The target was a bacterial transcriptional regulator HTH-type FeoC domain-containing protein.

Target sequence: MRPARTPLILFELRDFLKGHDTVSLKQICDHFESSEEAMEDMLQIWIRKGHLRALDSNIPCGGCTDKSCSRPKFFRWGK

Starting binder: SIEPYLRELIRILAAAKSMAELARKIKEVARRISSKADQEALARRFTKYALDNGISQKDGMKIMSAFIDVVN

Predicted structure:
């Protein structure tokens, strides 16, 4: 098992988020091939620095292409 | 070239007694670099070095967070 190098992708994550208006946690995790837990830790850094906003979910089930329902999380880069 | 800054941070890592001290020193060193791209390159290389040398992922996140305060 390759060790997770979560901190090393923080700048790539920033650039990915800046390139999108609003993204789901699933979309981010799929792009970076990362677990949701590890990705949330990184996203929280950008939120605490005031660069990223966590958005309210629309409906707990639906609104993304994933067929399994879980509480979707969305994020938007911006000040 | 960022090599002198990287060597300085490696020395600081070996001497630092706390993550708070390390974070403060990281910011001091990174502020001396005028290029954002060079600041980011230093952050990536130093954080990789630290993780390769036994620093936890949690502490690696603190290291990167210190760089982010300067870069962004």
């Amino acid at each position: 098992m390759r060790p997770a190098r979560t901190p090393l992708i923080l700048f790539e994550l920033r650039d990915f988020l800046k390139g999108h208006d609003t993204v789901s946690l699933k979309q981010i995790c799929d792009h970076f091939e990362s677990s949701e837990e590890a990705m949330e830790d990184m996203l929280q850094i950008w939120i605490r620095k005031g660069h990223l906003r966590a958005l309210d979910s629309n409906i707990p089930c639906g609104g993304c292409t994933d067929k399994s329902c879980s509480r979707p999380k969305f994020f938007r880069w911006g000040k | 070239s960022i090599e002198p800054y990287l060597r300085e941070l490696i020395r600081i890592l070996a001497a630092a007694k706390s993550m708070a001290e390390l974070a403060r020193k990281i910011k001091e060193v990174a502020r001396r670099i005028s290029s954002k791209a060079d600041q980011e390159a230093l952050a990536r290389r130093f954080t990789k070095y630290a993780l390769d040398n036994g620093i936890s992922q949690k502490d690696g996140m603190k290291i990167m967070s210190a760089f982010i305060d300067v870069v962004n």

All structures and effects on binding described here were computed, not measured.

## Candidate 1

Replacing binder Gln57 with Tyr left predicted binding about level. In helix 4, the glutamine had touched target Ala4 and hydrogen-bonded to the Thr6 backbone. The ring instead lay against Thr6 and Pro7, while binder Asp52 lost its salt bridge to target Arg5. The starting design remained the incumbent.

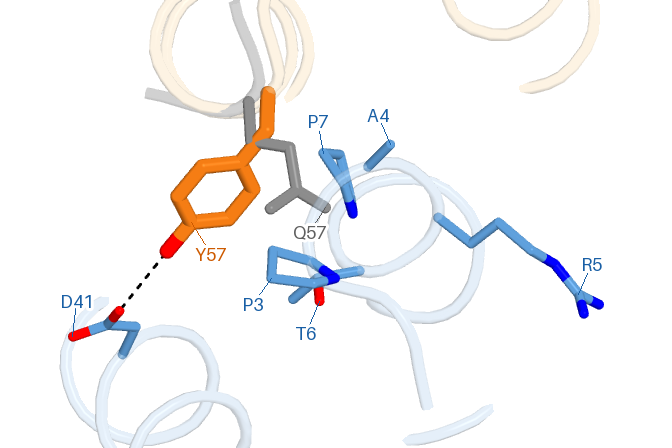
Binder Gln57 to Tyr near target Ala4, Thr6 and Pro7, with the old side chain gray, the new one orange and target residues blue. Only one of the repeated predictions is pictured each time, with dashes for its possible hydrogen bonds; the text goes by what most predictions agree on, which may be fewer bonds.

## Candidate 2

Binder Lys48 to Arg with Ser65 to Pro gave a large predicted loss. No reliable pose emerged. Arginine retained a positive charge near target Arg5, while proline removed a hydrogen bond to target Lys49 and may have distorted helix 4.

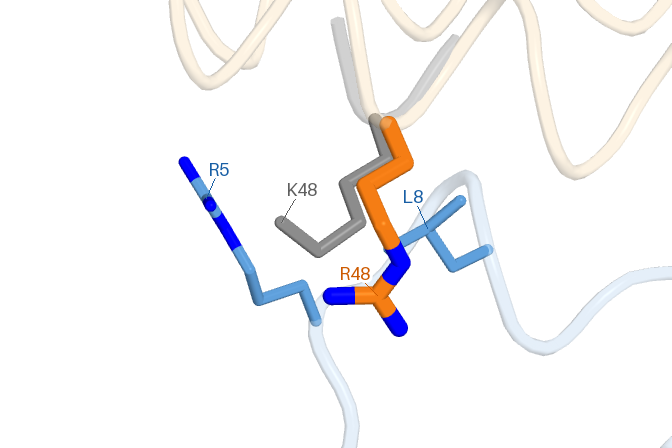
Binder Lys48 to Arg beside target Arg5 and Leu8.

## Candidate 3

With binder Gln57 to Asn, computed binding hardly moved. The shorter amide exchanged the contacts with target Ala4 and Thr6 for one with Pro7, apparently an even trade.

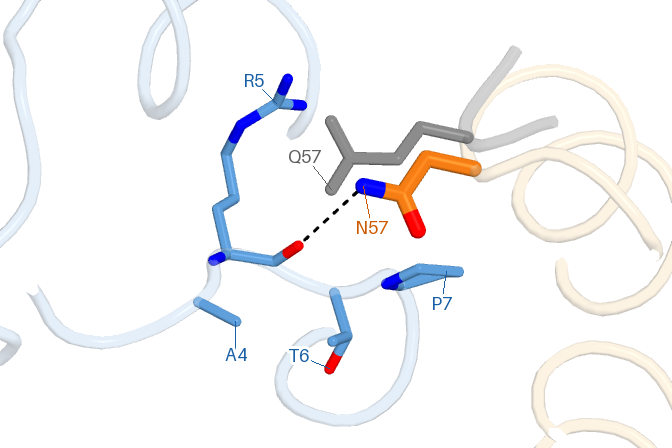
Binder Gln57 to Asn near target Ala4, Thr6 and Pro7.

## Candidate 4

Binder Glu40 to Leu made the modelled interface deteriorate sharply. This helix 3 glutamate had rested against target Phe11 and paired with Arg14. Leucine cannot form that salt bridge, which may explain why the binder could no longer be placed confidently.

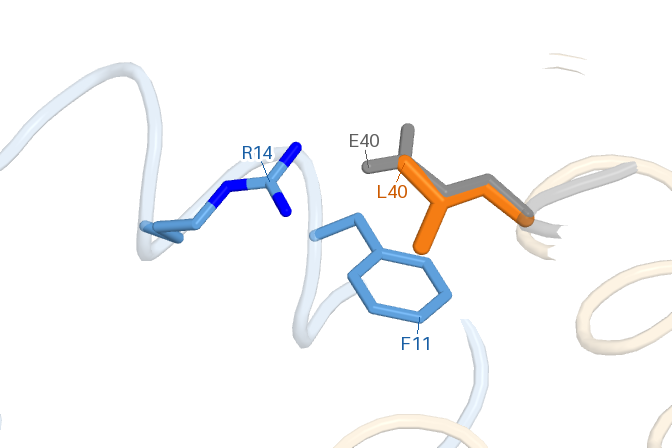
Binder Glu40 to Leu, overlaid on the earlier pose, near target Phe11 and Arg14.

## Candidate 5

Binder Gln57 to Arg produced a predicted gain and became the incumbent. In place of the glutamine's hydrogen bond to target Thr6, arginine contacted Pro7 and formed a salt bridge with Asp41. Tyrosine and asparagine had also reached Pro7, so the charge pair was the likely advantage.

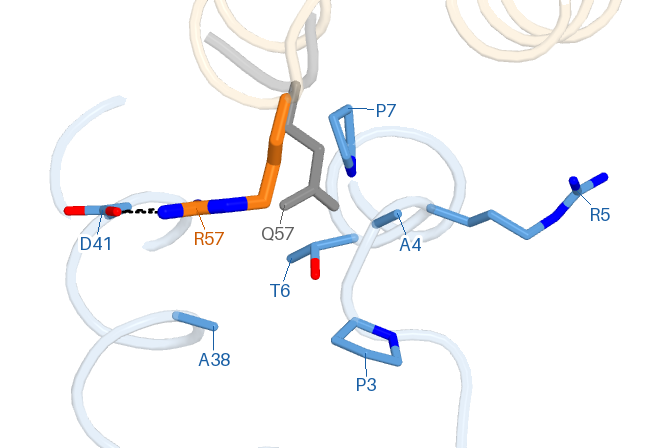
Binder Gln57 to Arg near target Pro7 and Asp41.

## Candidate 6

Binder Met64 to Tyr ranked far below the incumbent. The flexible methionine in helix 4 had fitted against target Leu10 and Phe11. A rigid ring with a polar tip probably suited this hydrophobic site poorly, though no dependable pose was available to confirm it.

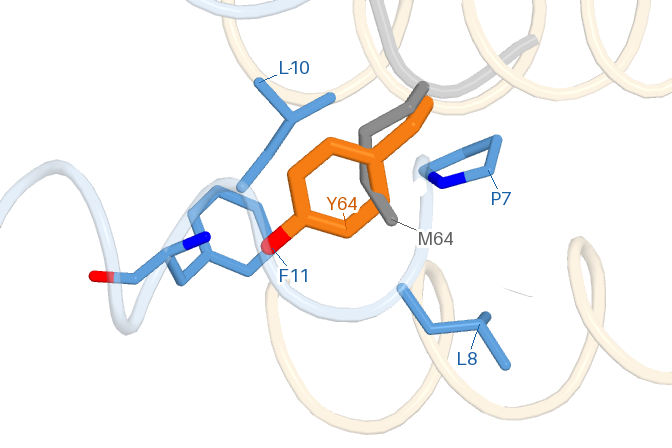
Binder Met64 to Tyr, overlaid on the earlier pose, near target Leu10 and Phe11.

## Candidate 7

After binder Lys48 to Ser, computed binding went up, and the replacement was carried forward. The helix 3 lysine had put a positive charge beside target Arg5. Serine hydrogen-bonded to that arginine and kept the contact with target Leu8. Relief of the repulsion plausibly outweighed two lost contacts: binder Arg44 with target Glu12, and binder Leu51 with target Pro7.

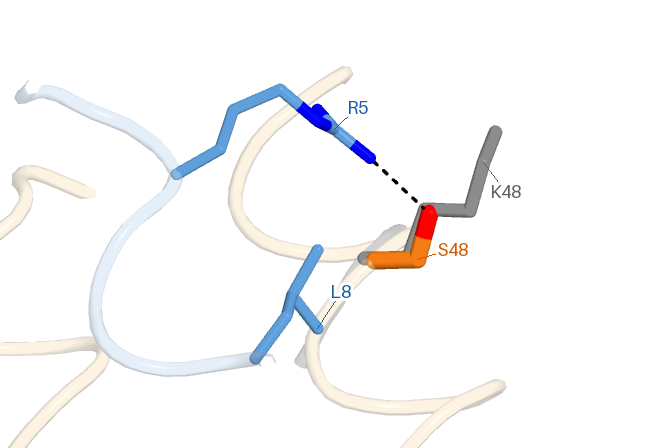
Binder Lys48 to Ser beside target Arg5 and Leu8.

## Candidate 8

Binder Arg57 to Gln with Val71 to Ile brought a steep predicted loss. Glutamine hydrogen-bonded to target Ala4 and Thr6 but gave up the Asp41 salt bridge, while isoleucine touched target Phe11 as valine had. Elsewhere, binder Met64 shifted from target Pro7 to Leu8, and both contacts lost in candidate 7 returned. The missing charge pair probably contributed, although the extra bulk at 71 was not tested separately.

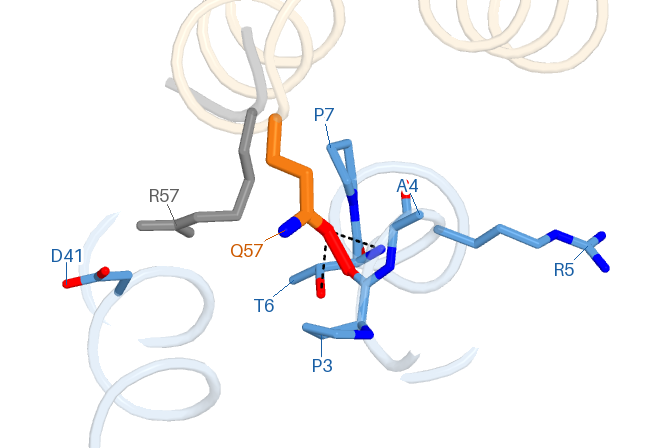
Binder Arg57 to Gln near target Ala4, Thr6 and Asp41.

## Candidate 9

Combining binder Ala43 to Val and Leu51 to Pro sent computed binding far down. In helix 3, the alanine had sat against target Phe11 and the leucine against Leu8. The pose became uncertain, perhaps because branched valine crowded Phe11, proline disrupted the helix, or both.

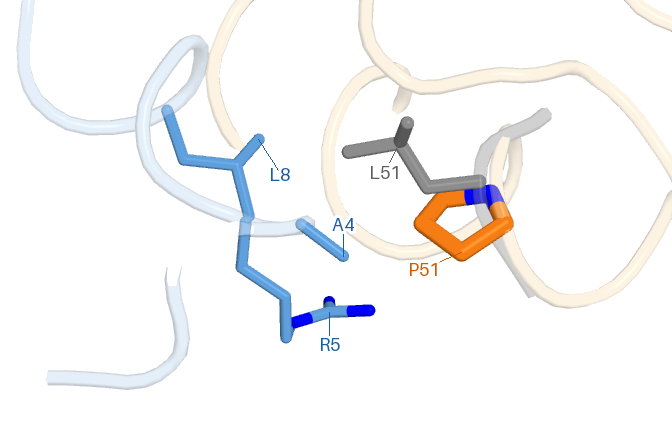
Binder Leu51 to Pro, overlaid on the earlier pose, near target Arg5 and Leu8.

## Candidate 10

Binder Ser65 to Asp ranked alongside the incumbent and was not kept. Serine's hydrogen bonds to target Lys49 gave way to salt bridges with Arg48 and Lys49, and binder Arg44 regained target Glu12. The cost of stripping water from these charges may have offset their attraction.

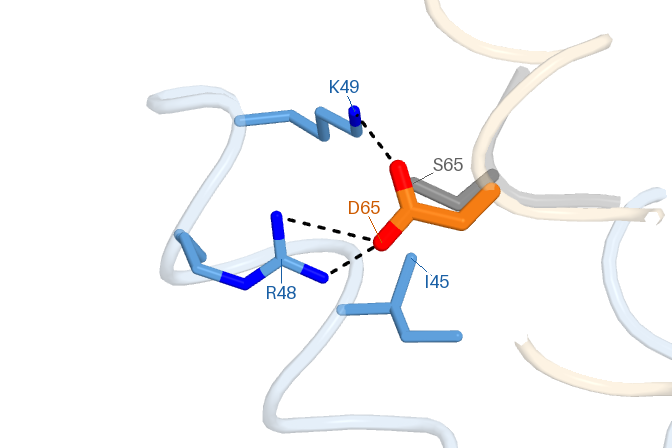
Binder Ser65 to Asp near target Arg48 and Lys49.

## Candidate 11

With binder Arg44 to Lys and Ile68 to Ala, the modelled interface improved, making this the incumbent. Position 44 exchanged contact with target Phe11 for a salt bridge to Glu12. In helix 4, alanine kept isoleucine's contacts with target Trp46 and Lys49 but no longer reached Leu10 or Phe11. Binder Met64 gained target Leu8, and binder Ser65 gained target Ile45. The smaller side chain may have let the helix settle closer, but neither replacement could be credited individually.

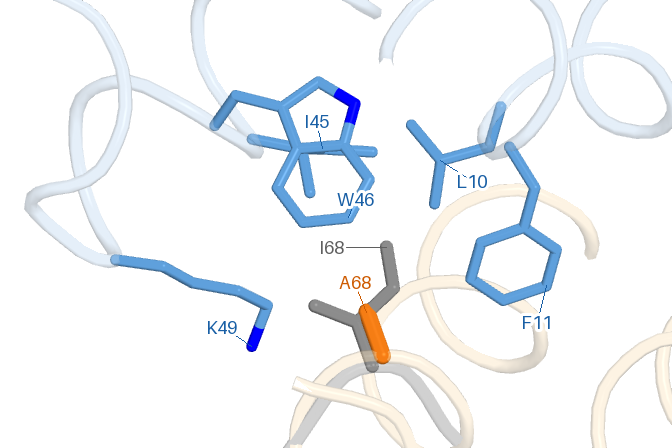
Binder Ile68 to Ala near target Leu10, Phe11, Trp46 and Lys49.

## Candidate 12

A large predicted loss followed binder Ala30 to Val, and the binder's placement became unreliable. This helix 2 position had no consistent contact with the target, so the contacts offered no explanation. Valine may have disturbed the binder's own fold.

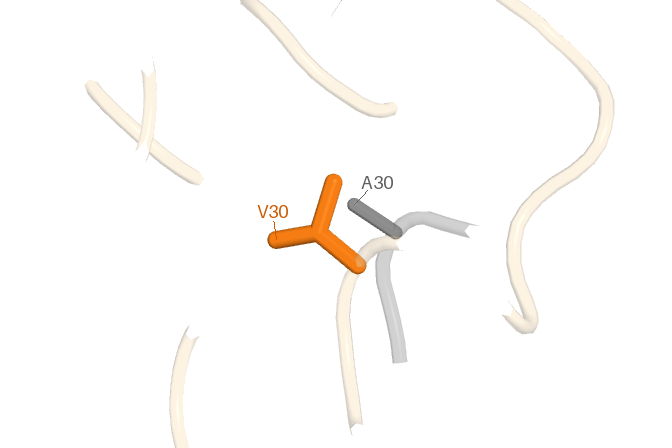
Binder Ala30 to Val, with no target residue close enough to draw.

## Candidate 13

Binder Arg57 to Lys with Gly60 to Val ranked much lower and yielded no trustworthy pose. Lysine kept the charge but may not have reproduced arginine's pairing with target Asp41. Valine added bulk where the helix 4 glycine had only grazed target Pro7. Either could have been responsible.

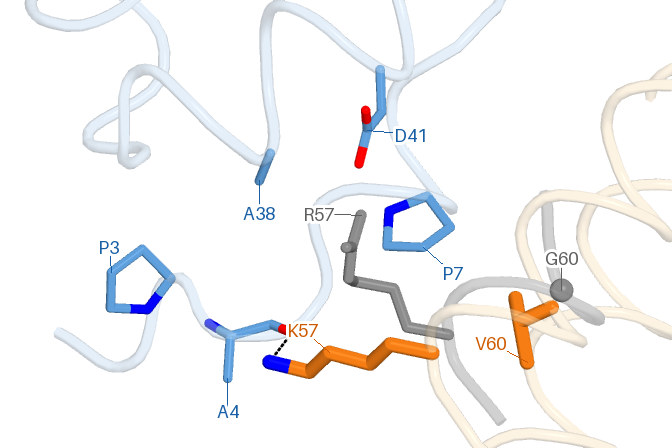
Binder Arg57 to Lys and Gly60 to Val near target Pro7 and Asp41.

## Candidate 14

Under binder Glu40 to Ala and Lys44 to Tyr, computed binding fell heavily. The pair removed both charges that had bridged to target Arg14 and Glu12, and no convincing pose remained. This fitted the result for leucine at 40, without separating the two effects.

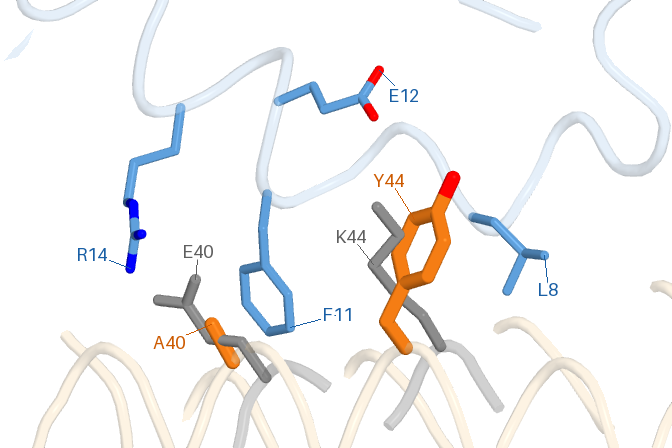
Binder Glu40 to Ala and Lys44 to Tyr near target Phe11, Glu12 and Arg14.

## Candidate 15

Binder Ala20 to Ser with Ser65 to Asp made no clear predicted difference, so the incumbent stayed. Position 20, in helix 2, had no lasting target contact with either residue. Aspartate paired with target Arg48 and Lys49 while preserving the Ile45 contact and a backbone hydrogen bond to Lys49.

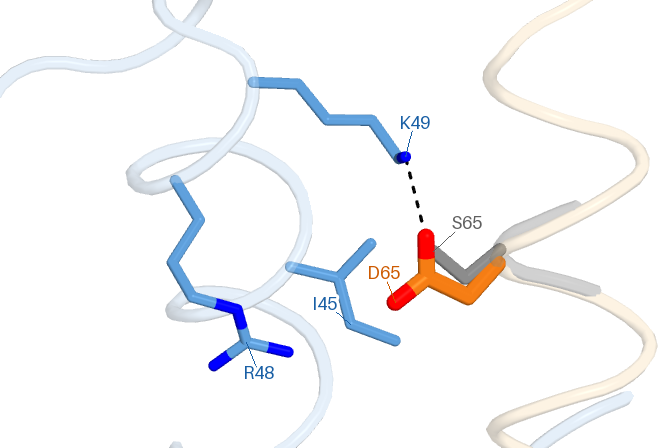
Binder Ser65 to Asp near target Ile45, Arg48 and Lys49.

## Candidate 16

Binder Ser65 to Asp alone also left the ranking essentially unchanged and was set aside. It made the same contacts as in candidate 15, suggesting that the serine at 20 had not been masking a benefit.

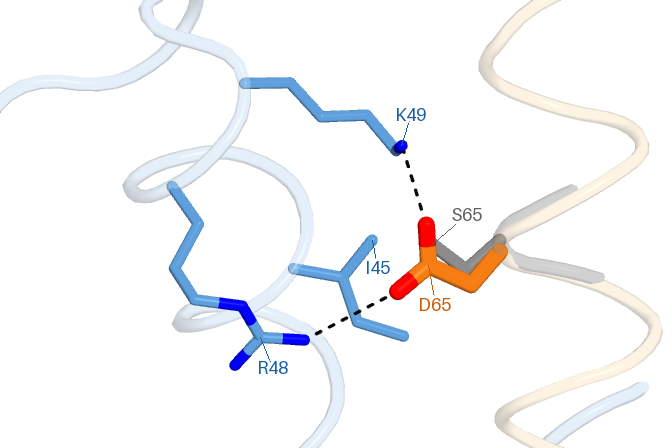
Binder Ser65 to Asp beside target Ile45, Arg48 and Lys49.

## Candidate 17

For binder Ser34 to Glu with Gly60 to Ala, computed binding held roughly steady, and neither replacement was kept. Loop position 34 stayed out of regular contact with the target. Alanine met target Pro7 more fully than glycine had, and binder Leu51 gained target Arg5. Against that, binder Met61 lost target Met42 and binder Ser65 lost target Ile45.

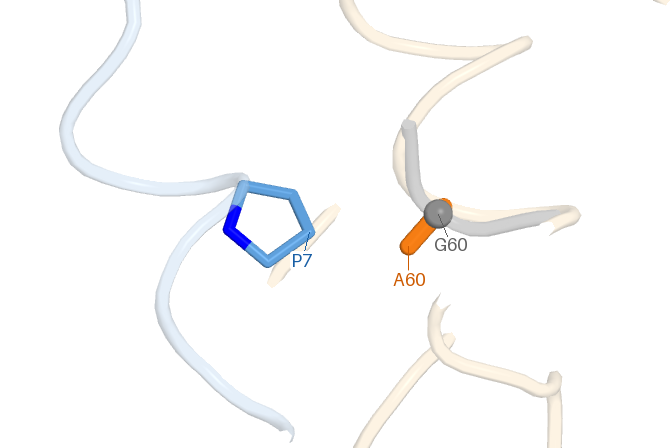
Binder Gly60 to Ala beside target Pro7.

## What the predictions favor

The best design was candidate 11, which carried Gln57 to Arg, Lys48 to Ser, Arg44 to Lys and Ile68 to Ala. It ranked far above the start, with a confidently modelled interface.

Final binder: SIEPYLRELIRILAAAKSMAELARKIKEVARRISSKADQEALAKRFTSYALDNGISRKDGMKIMSAFADVVN

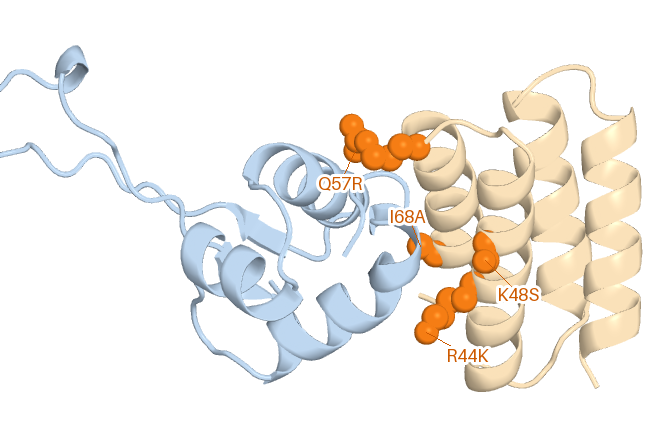
The final complex, with the target pale blue, the binder pale orange and side chains differing from the start as orange spheres.

The predictions favored a mostly nonpolar center on helices 3 and 4. Binder Ala43, Met64 and Val71 met target Phe11, binder Thr47 and Leu51 covered target Leu8, and binder Met61 spanned target Pro7, Met42 and Ile45. Flexible methionine was preferred to tyrosine at 64, and alanine sufficed at 68 alongside Lys44.

Around this center, they favored complementary charges. The best supported were binder Glu40 against target Arg14 and binder Arg57 against target Asp41. Binder Lys44, Asp52 and Asp69 also paired with target Glu12, Arg5 and Lys49, respectively. Small, neutral serine suited position 48, while serine and aspartate served about equally at 65.

The predictions argued against a positive charge beside target Arg5, losing the acid at binder position 40, and valine at 30. Prolines within the contact helices and valine at 43 or 60 also appeared unfavorable, although each was tried only together with another replacement.